Student: The target is an HNH domain-containing protein from the Parcubacteria group, possibly just one domain of it: MKLCKYCSQYYPESDFGVALSTPDKIYRRLKCRFCYGKTKKALVEKYQKILDGYKIKSGCIKCGTKDHRILDFHHTGNDKEFSIGSARYNHFGIERVKKEIGKCVVVCANCHRIIHYGQVWHHDQRFQKLPKIAKRGIV

The starting design is a 66-residue minibinder: MSLEEAVRLAREQERMPEDVGDVLYQLGAPEEILERVERLIMNFDIEFDTRSDFYNEVLQVIREVQ

How does it sit?

Tutor: Plausible as they may be, all the structures and binding effects here are predictions, not measurements. The binder's first two helices lie against the target strands carrying A19, L20, T22 and Y27. Binder E18 and D19 form salt bridges with target K31 and R29, while binder Q13, R15, D22 and Q26 hydrogen-bond to the target's backbone. From a later loop, binder D45 reaches target K46 and I94.

Student: Hypothetically, would M16->T + D22->E make this binder worse or better?

Tutor: Far worse, by prediction. In the parent sequence, our best design so far, M16 touches target H91 and D22 hydrogen-bonds to the backbone of target L30. The variant cannot be placed reliably, so its contacts are unknown, and neither mutation can be blamed alone.

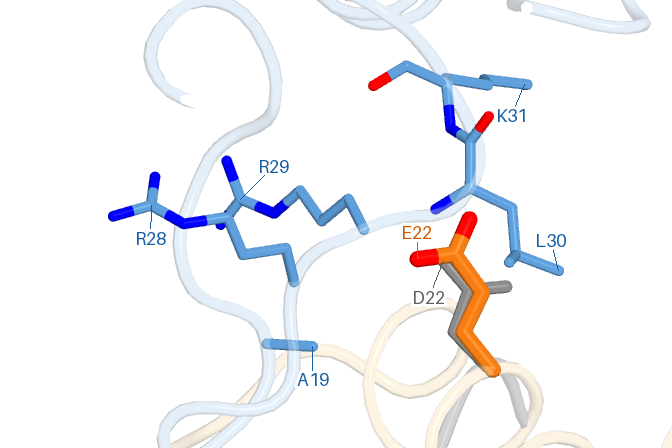
Binder D22->E near target R29, L30 and K31, with the old side chain gray, the new one orange and target residues blue. The close-ups each come from a single predicted structure, whose polar contacts are dashed; the text counts only contacts that most of the models share.

Student: Is D45->N + D49->E bad news for binding?

Tutor: No, the predicted news is neutral. Binder position 45 trades its salt bridge with target K46 and its hold on target I94 for a hydrogen bond to target Y47. Position 49 leaves target R96 to touch target E95 and pair with target K99. Gains may offset losses, and the parent sequence stays.

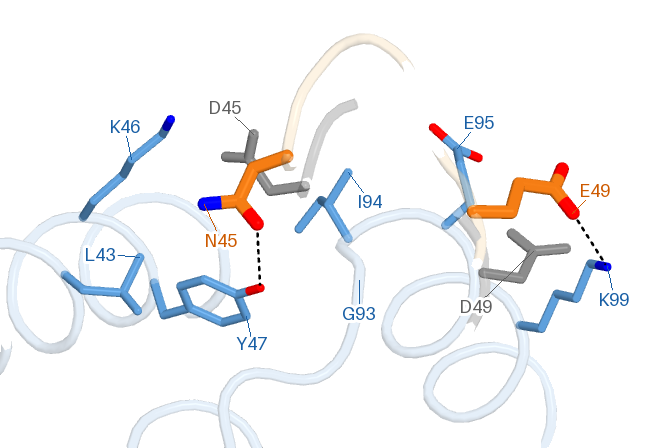
Binder D45->N + D49->E among target K46, Y47, I94, E95 and K99.

Student: Suppose someone swaps in M16->H. Is that an upgrade?

Tutor: No, a predicted downgrade. Histidine in this loop rests against target H91, just as methionine does, so the contacts leave the decline unexplained.

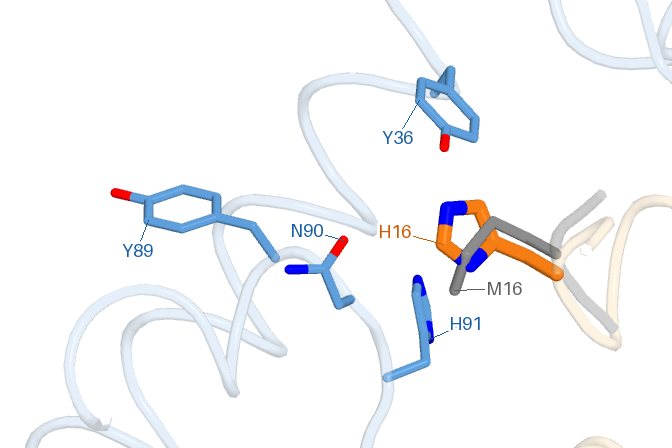
Binder M16->H near target Y89, N90 and H91.

Student: Would F48->H + R51->Y make binding worse or better?

Tutor: Better, as modelled, and this becomes the parent sequence. In helix 4, R51 has no lasting partner, whereas tyrosine hydrogen-bonds to the backbone of target H91 and lies against target G93. Loop position 48 loses a faint touch on that glycine. The binder also shifts, bringing its E14 into a salt bridge with target R96 and its I46 against target K46. The tyrosine is a plausible contributor, but the mutations arrive together.

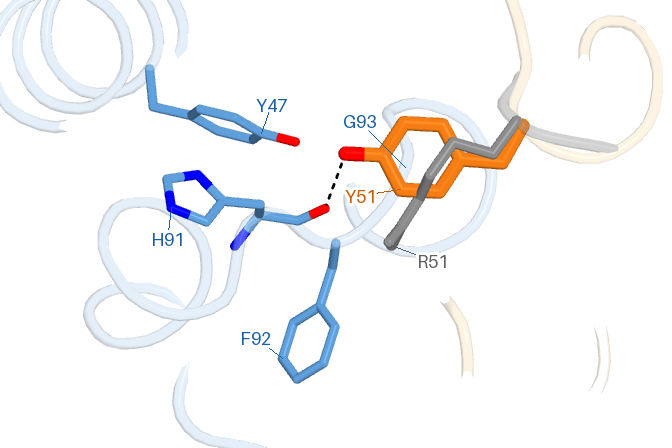
Binder R51->Y beside target Y47, H91, F92 and G93.

Student: Real talk, is D45->F + Y51->I bad news?

Tutor: Yes, predicted binding suffers. F45 reaches target L43 and Y47 but gives up the salt bridge with target K46. I51, lacking tyrosine's reach and hydroxyl, loses target H91 and G93, and binder I46 comes away from target K46 and Y47.

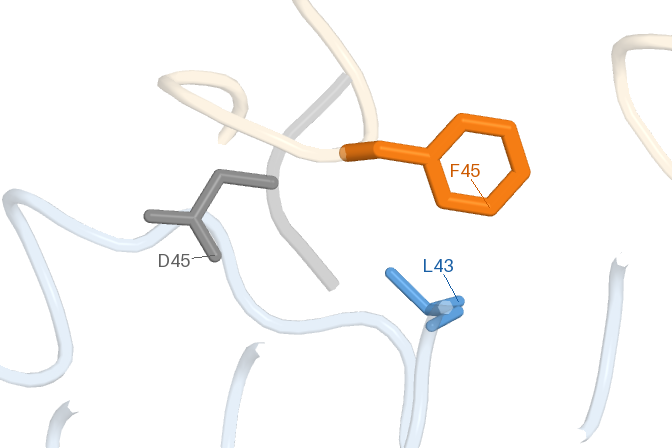
Binder D45->F beside target L43.

Student: Would swapping in Q13->H + T50->R be an upgrade?

Tutor: No, more of a wash in the predictions. H13, in helix 1, drops glutamine's hydrogen bond to the backbone of target S21 and only grazes target L20. R50 leans on target E95 as threonine does. A new hydrogen bond from binder Y51 to target Y47 may compensate, but neither mutation is kept.

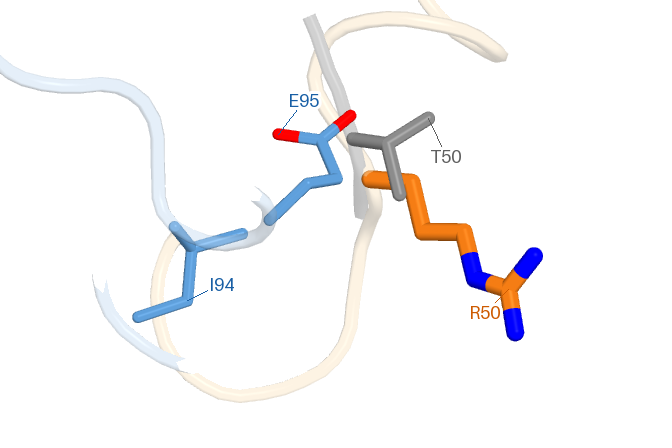
Binder T50->R near target I94 and E95.

Student: Hypothetically, is binding worse or better with E18->K + V23->I?

Tutor: Computed binding is far worse. Both sit in helix 2. K18 hydrogen-bonds to target Y6, but the salt bridge with target K31 is gone. I23 keeps target A19 and L20 while losing target Y27. Reversing a charge beside a lysine seems the likelier cost, though this variant does not isolate it.

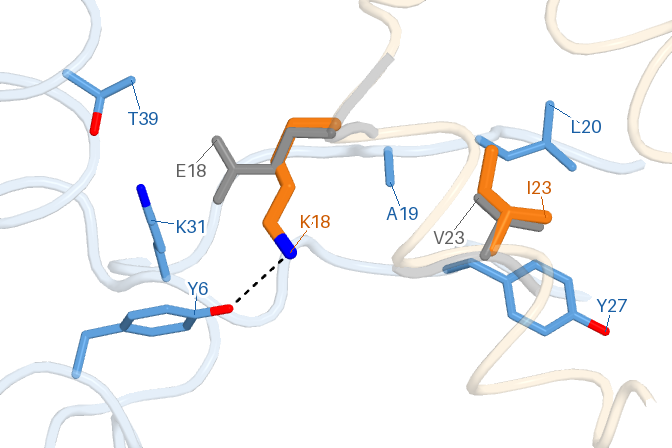
Binder E18->K + V23->I with target Y6, A19, L20, Y27 and K31.

Student: Is A6->D + V23->M bad news for binding?

Tutor: Yes, it is expected to weaken. V23 fits against target A19, L20 and Y27, and methionine retains only the leucine. D6 puts a charge in helix 1 at the edge of that same nonpolar side chain. Either could suit this greasy patch poorly.

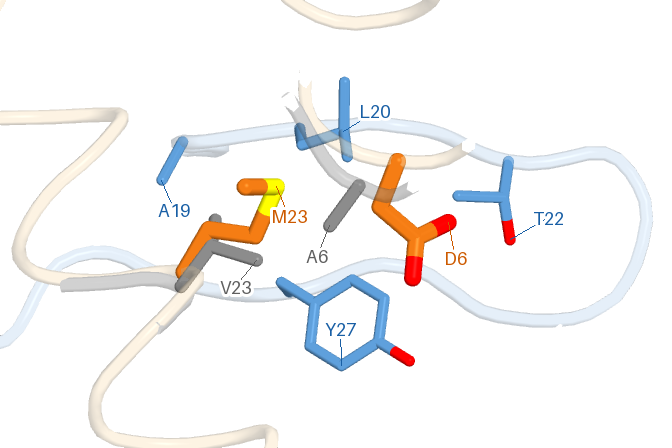
Binder A6->D + V23->M near target A19, L20, T22 and Y27.

Student: Suppose the variant is E47->S + T50->S. An upgrade?

Tutor: No, predicted binding hardly moves, and the parent sequence stands. In the loop, E47 rests on target I50 and T50 on target E95. The smaller serines merely brush those partners, suggesting that neither contact contributes much.

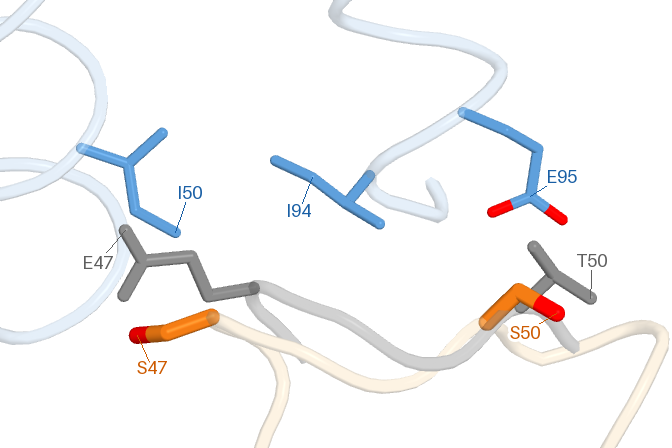
Binder E47->S + T50->S near target I50, I94 and E95.

Student: Would E14->L + I46->R leave the binder worse or better?

Tutor: Much worse, the prediction says. Leucine cannot replace E14's salt bridge with target R96. Arginine abandons I46's seat on target K46 and Y47 and only skims target Y89 and N90. The binder shifts, perhaps because two loop anchors go at once.

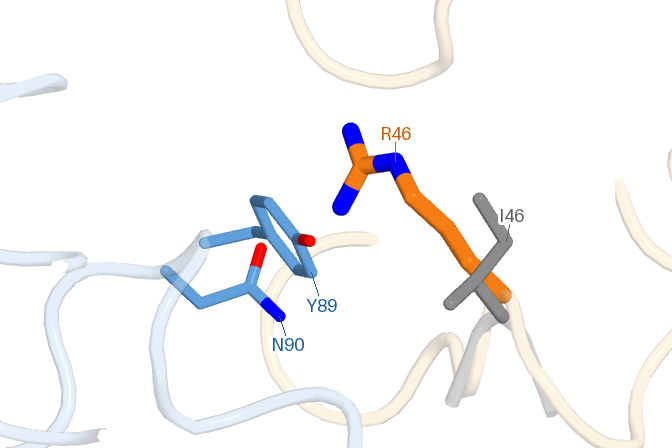
Binder I46->R near target Y89 and N90.

Student: Frankly, is Q26->N bad news?

Tutor: No, good news: predicted binding rises, and N26 joins the parent sequence. This helix 2 amide, now one carbon shorter, keeps its hydrogen bond to the backbone of target R28 but stops pressing on target Y27 and L30. Binder D22 replaces D19 in packing against target R29. The shorter side chain may let the helix settle more comfortably.

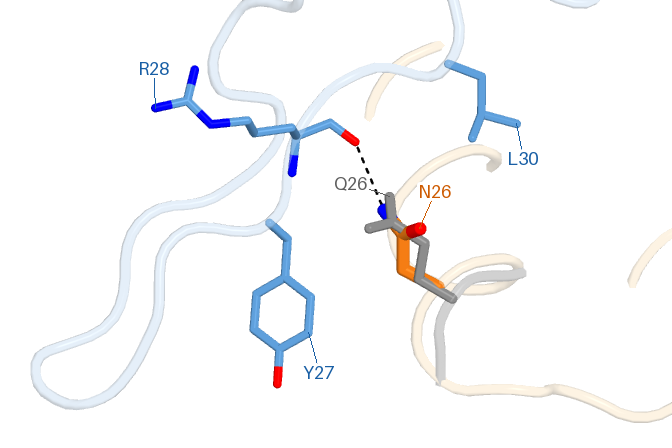
Binder Q26->N beside target Y27, R28 and L30.

Student: Suppose someone adds M16->T + R63->K. Is that an upgrade?

Tutor: Yes, a predicted upgrade, and both carry forward. M16 touches target L43 and H91, and threonine keeps only the histidine. Position 63, in helix 4, has no stable partner either way, so the contacts do not explain the gain. T16 being acceptable here casts suspicion on D22->E in the first variant, although the background differs.

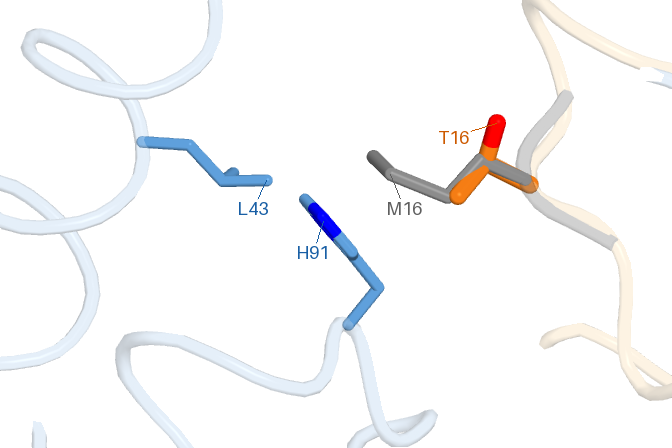
Binder M16->T with target L43 and H91.

Student: Hypothetically, would Y51->K make binding worse or better?

Tutor: Far worse, as computed. Lysine still touches target G93, but loses tyrosine's packing on target F92 and its hydrogen bond to the backbone of target H91. This lone mutation shows that the tyrosine matters, probably through both ring and hydroxyl.

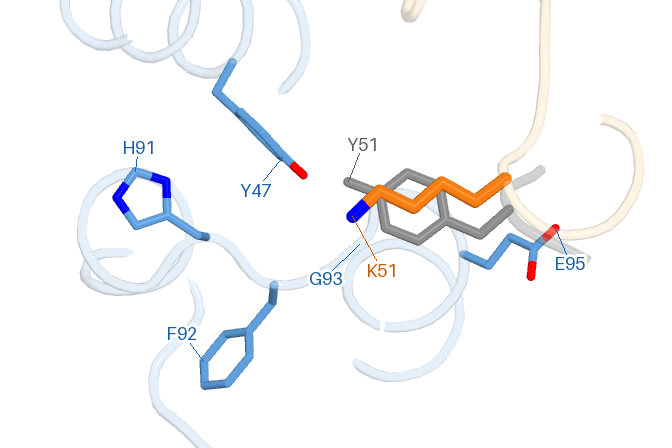
Binder Y51->K near target H91, F92 and G93.

Student: Is going back with N26->Q bad news?

Tutor: Yes, modelled binding suffers. Glutamine regains target Y27 and L30 and keeps the bond to target R28, yet binder M1 leaves target Y27 and binder D22 leaves target R29. Extra contact at one position can apparently cost contact elsewhere.

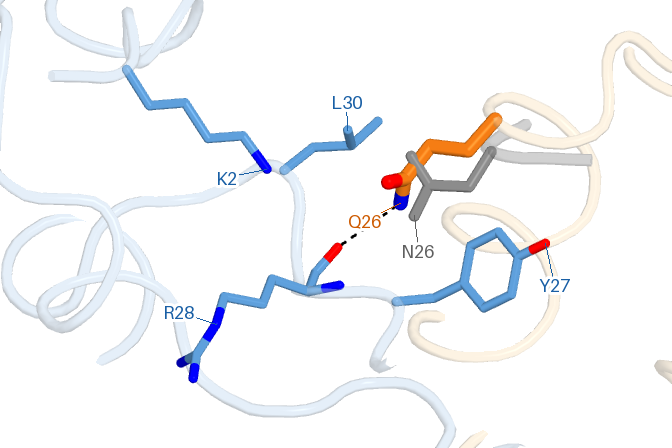
Binder N26->Q beside target Y27, R28 and L30.

Student: Would R15->F + D49->I be an upgrade?

Tutor: No, a large predicted downgrade, with no dependable placement on the target. In the parent sequence, R15 hydrogen-bonds to the backbone of target V18 and A19, despite the like charge of target R29 nearby, while D49 scarcely reaches target I94. A phenyl ring cannot make such bonds, so losing the arginine is the likelier cause, though unproven.

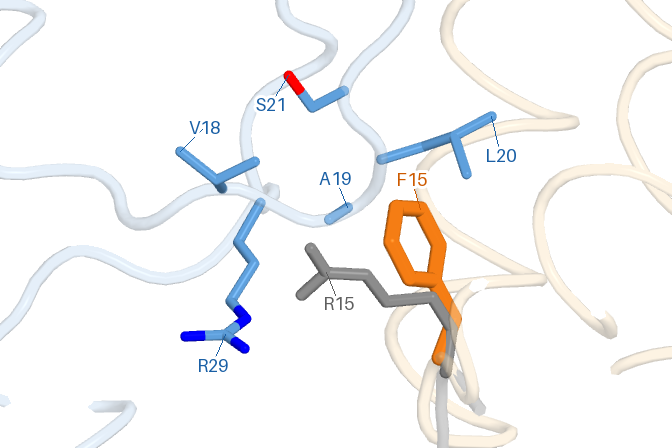
Binder R15->F near target V18, A19, L20 and R29.

Student: Worse or better with L9->I + A10->I?

Tutor: Neither, by prediction, so they are not kept. In helix 1, I9 retains target L20 and adds target T22, and I10 firms up alanine's light touch on target L20. Meanwhile binder M1 loses target T22 and binder R15 stops packing against target A19, which may cancel the benefit.

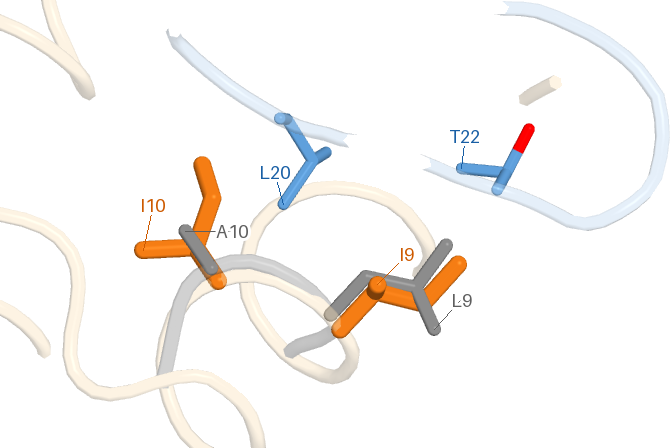
Binder L9->I + A10->I beside target L20 and T22.

Student: Real talk, is L27->R + E47->L bad news?

Tutor: Yes, predicted binding suffers badly. R27, in helix 2, keeps leucine's contact with target Y27 and adds a hydrogen bond to it, but L47 lets go of target I50. Binder E14 also loses target G93 and R96, and binder I46 loses target K46. Since serine is tolerated at position 47, these wider losses may matter more than the local one.

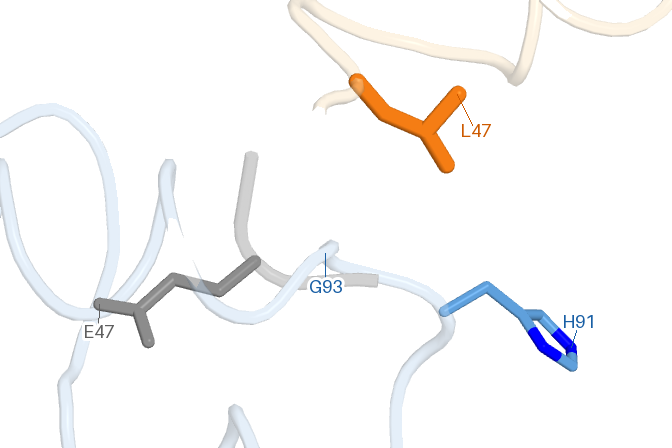
Binder E47->L with target H91 and G93.

Student: Suppose someone swaps in E18->W. An upgrade?

Tutor: No, a steep downgrade in the predictions. Glutamate packs against target K31 and pairs with its charge, whereas tryptophan finds no lasting partner. Together with the earlier lysine variant, this suggests that the position needs its negative charge.

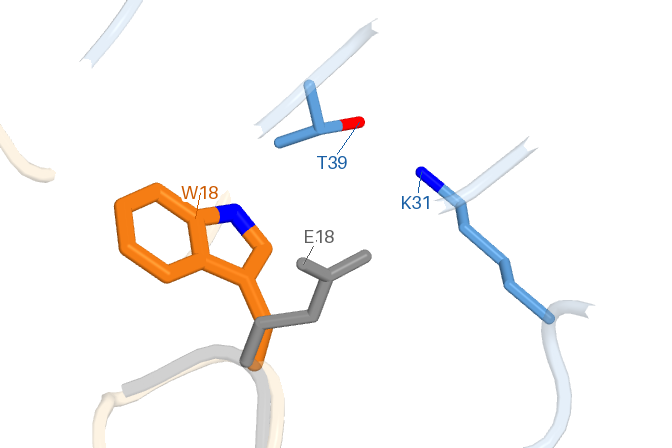
Binder E18->W near target K31 and T39.

Student: Hypothetically, would I46->M make binding worse or better?

Tutor: Far worse, as modelled. Both side chains contact target L43, K46, Y47 and I50. Yet binder E14 and Y51 lose their hydrogen bonds to the target backbone, and the tyrosine also leaves target F92. Branched isoleucine may position the loop in a way that flexible methionine cannot.

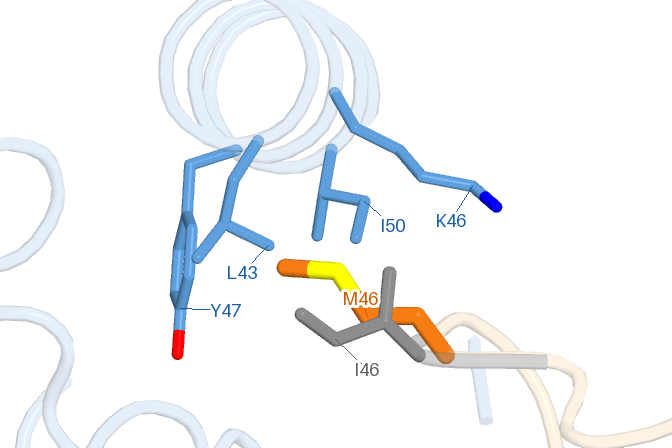
Binder I46->M among target L43, K46, Y47 and I50.

Student: Which design comes out best overall?

Tutor: The one carrying M16->T + Q26->N + F48->H + R51->Y + R63->K. It is predicted to bind far better than the start, with a confidently modelled interface: MSLEEAVRLAREQERTPEDVGDVLYNLGAPEEILERVERLIMNFDIEHDTYSDFYNEVLQVIKEVQ

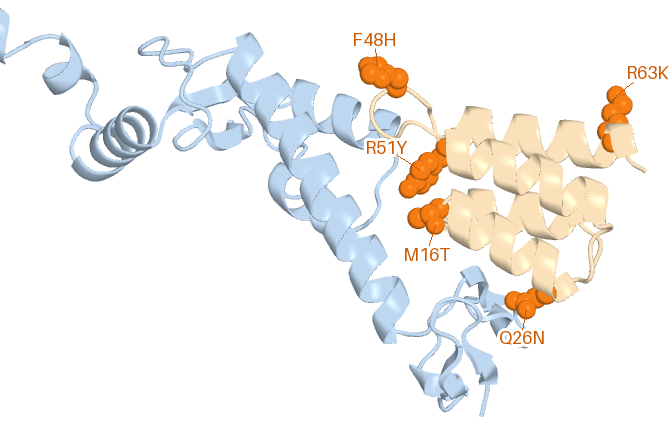
The final complex, with the target pale blue, the binder pale orange and side chains that differ from the start as orange spheres.

Student: What does this target want from a binder?

Tutor: Along the target's strands and neighboring loops, the predictions favor acids at binder positions 18 and 19, facing target K31 and R29, and nonpolar side chains at 9, 23 and 27, covering target A19, L20 and Y27. They also favor binder R15, D22 and N26 bonding to the target backbone, with asparagine preferred over glutamine at 26.

Across the rest of the interface, they favor binder I46 against the target helix spanning L43 to I50, binder Y51 against target H91 to G93, and probably binder E14 paired with target R96. Threonine is acceptable at binder position 16, while 13 and 50 appear more forgiving.

They argue against removing the acid at 18, replacing the tyrosine at 51, putting histidine at 16 or, less certainly, adding charges around the nonpolar patch. Even a mild swap like methionine at 46 is best avoided, since it can keep every local contact while costing hydrogen bonds elsewhere.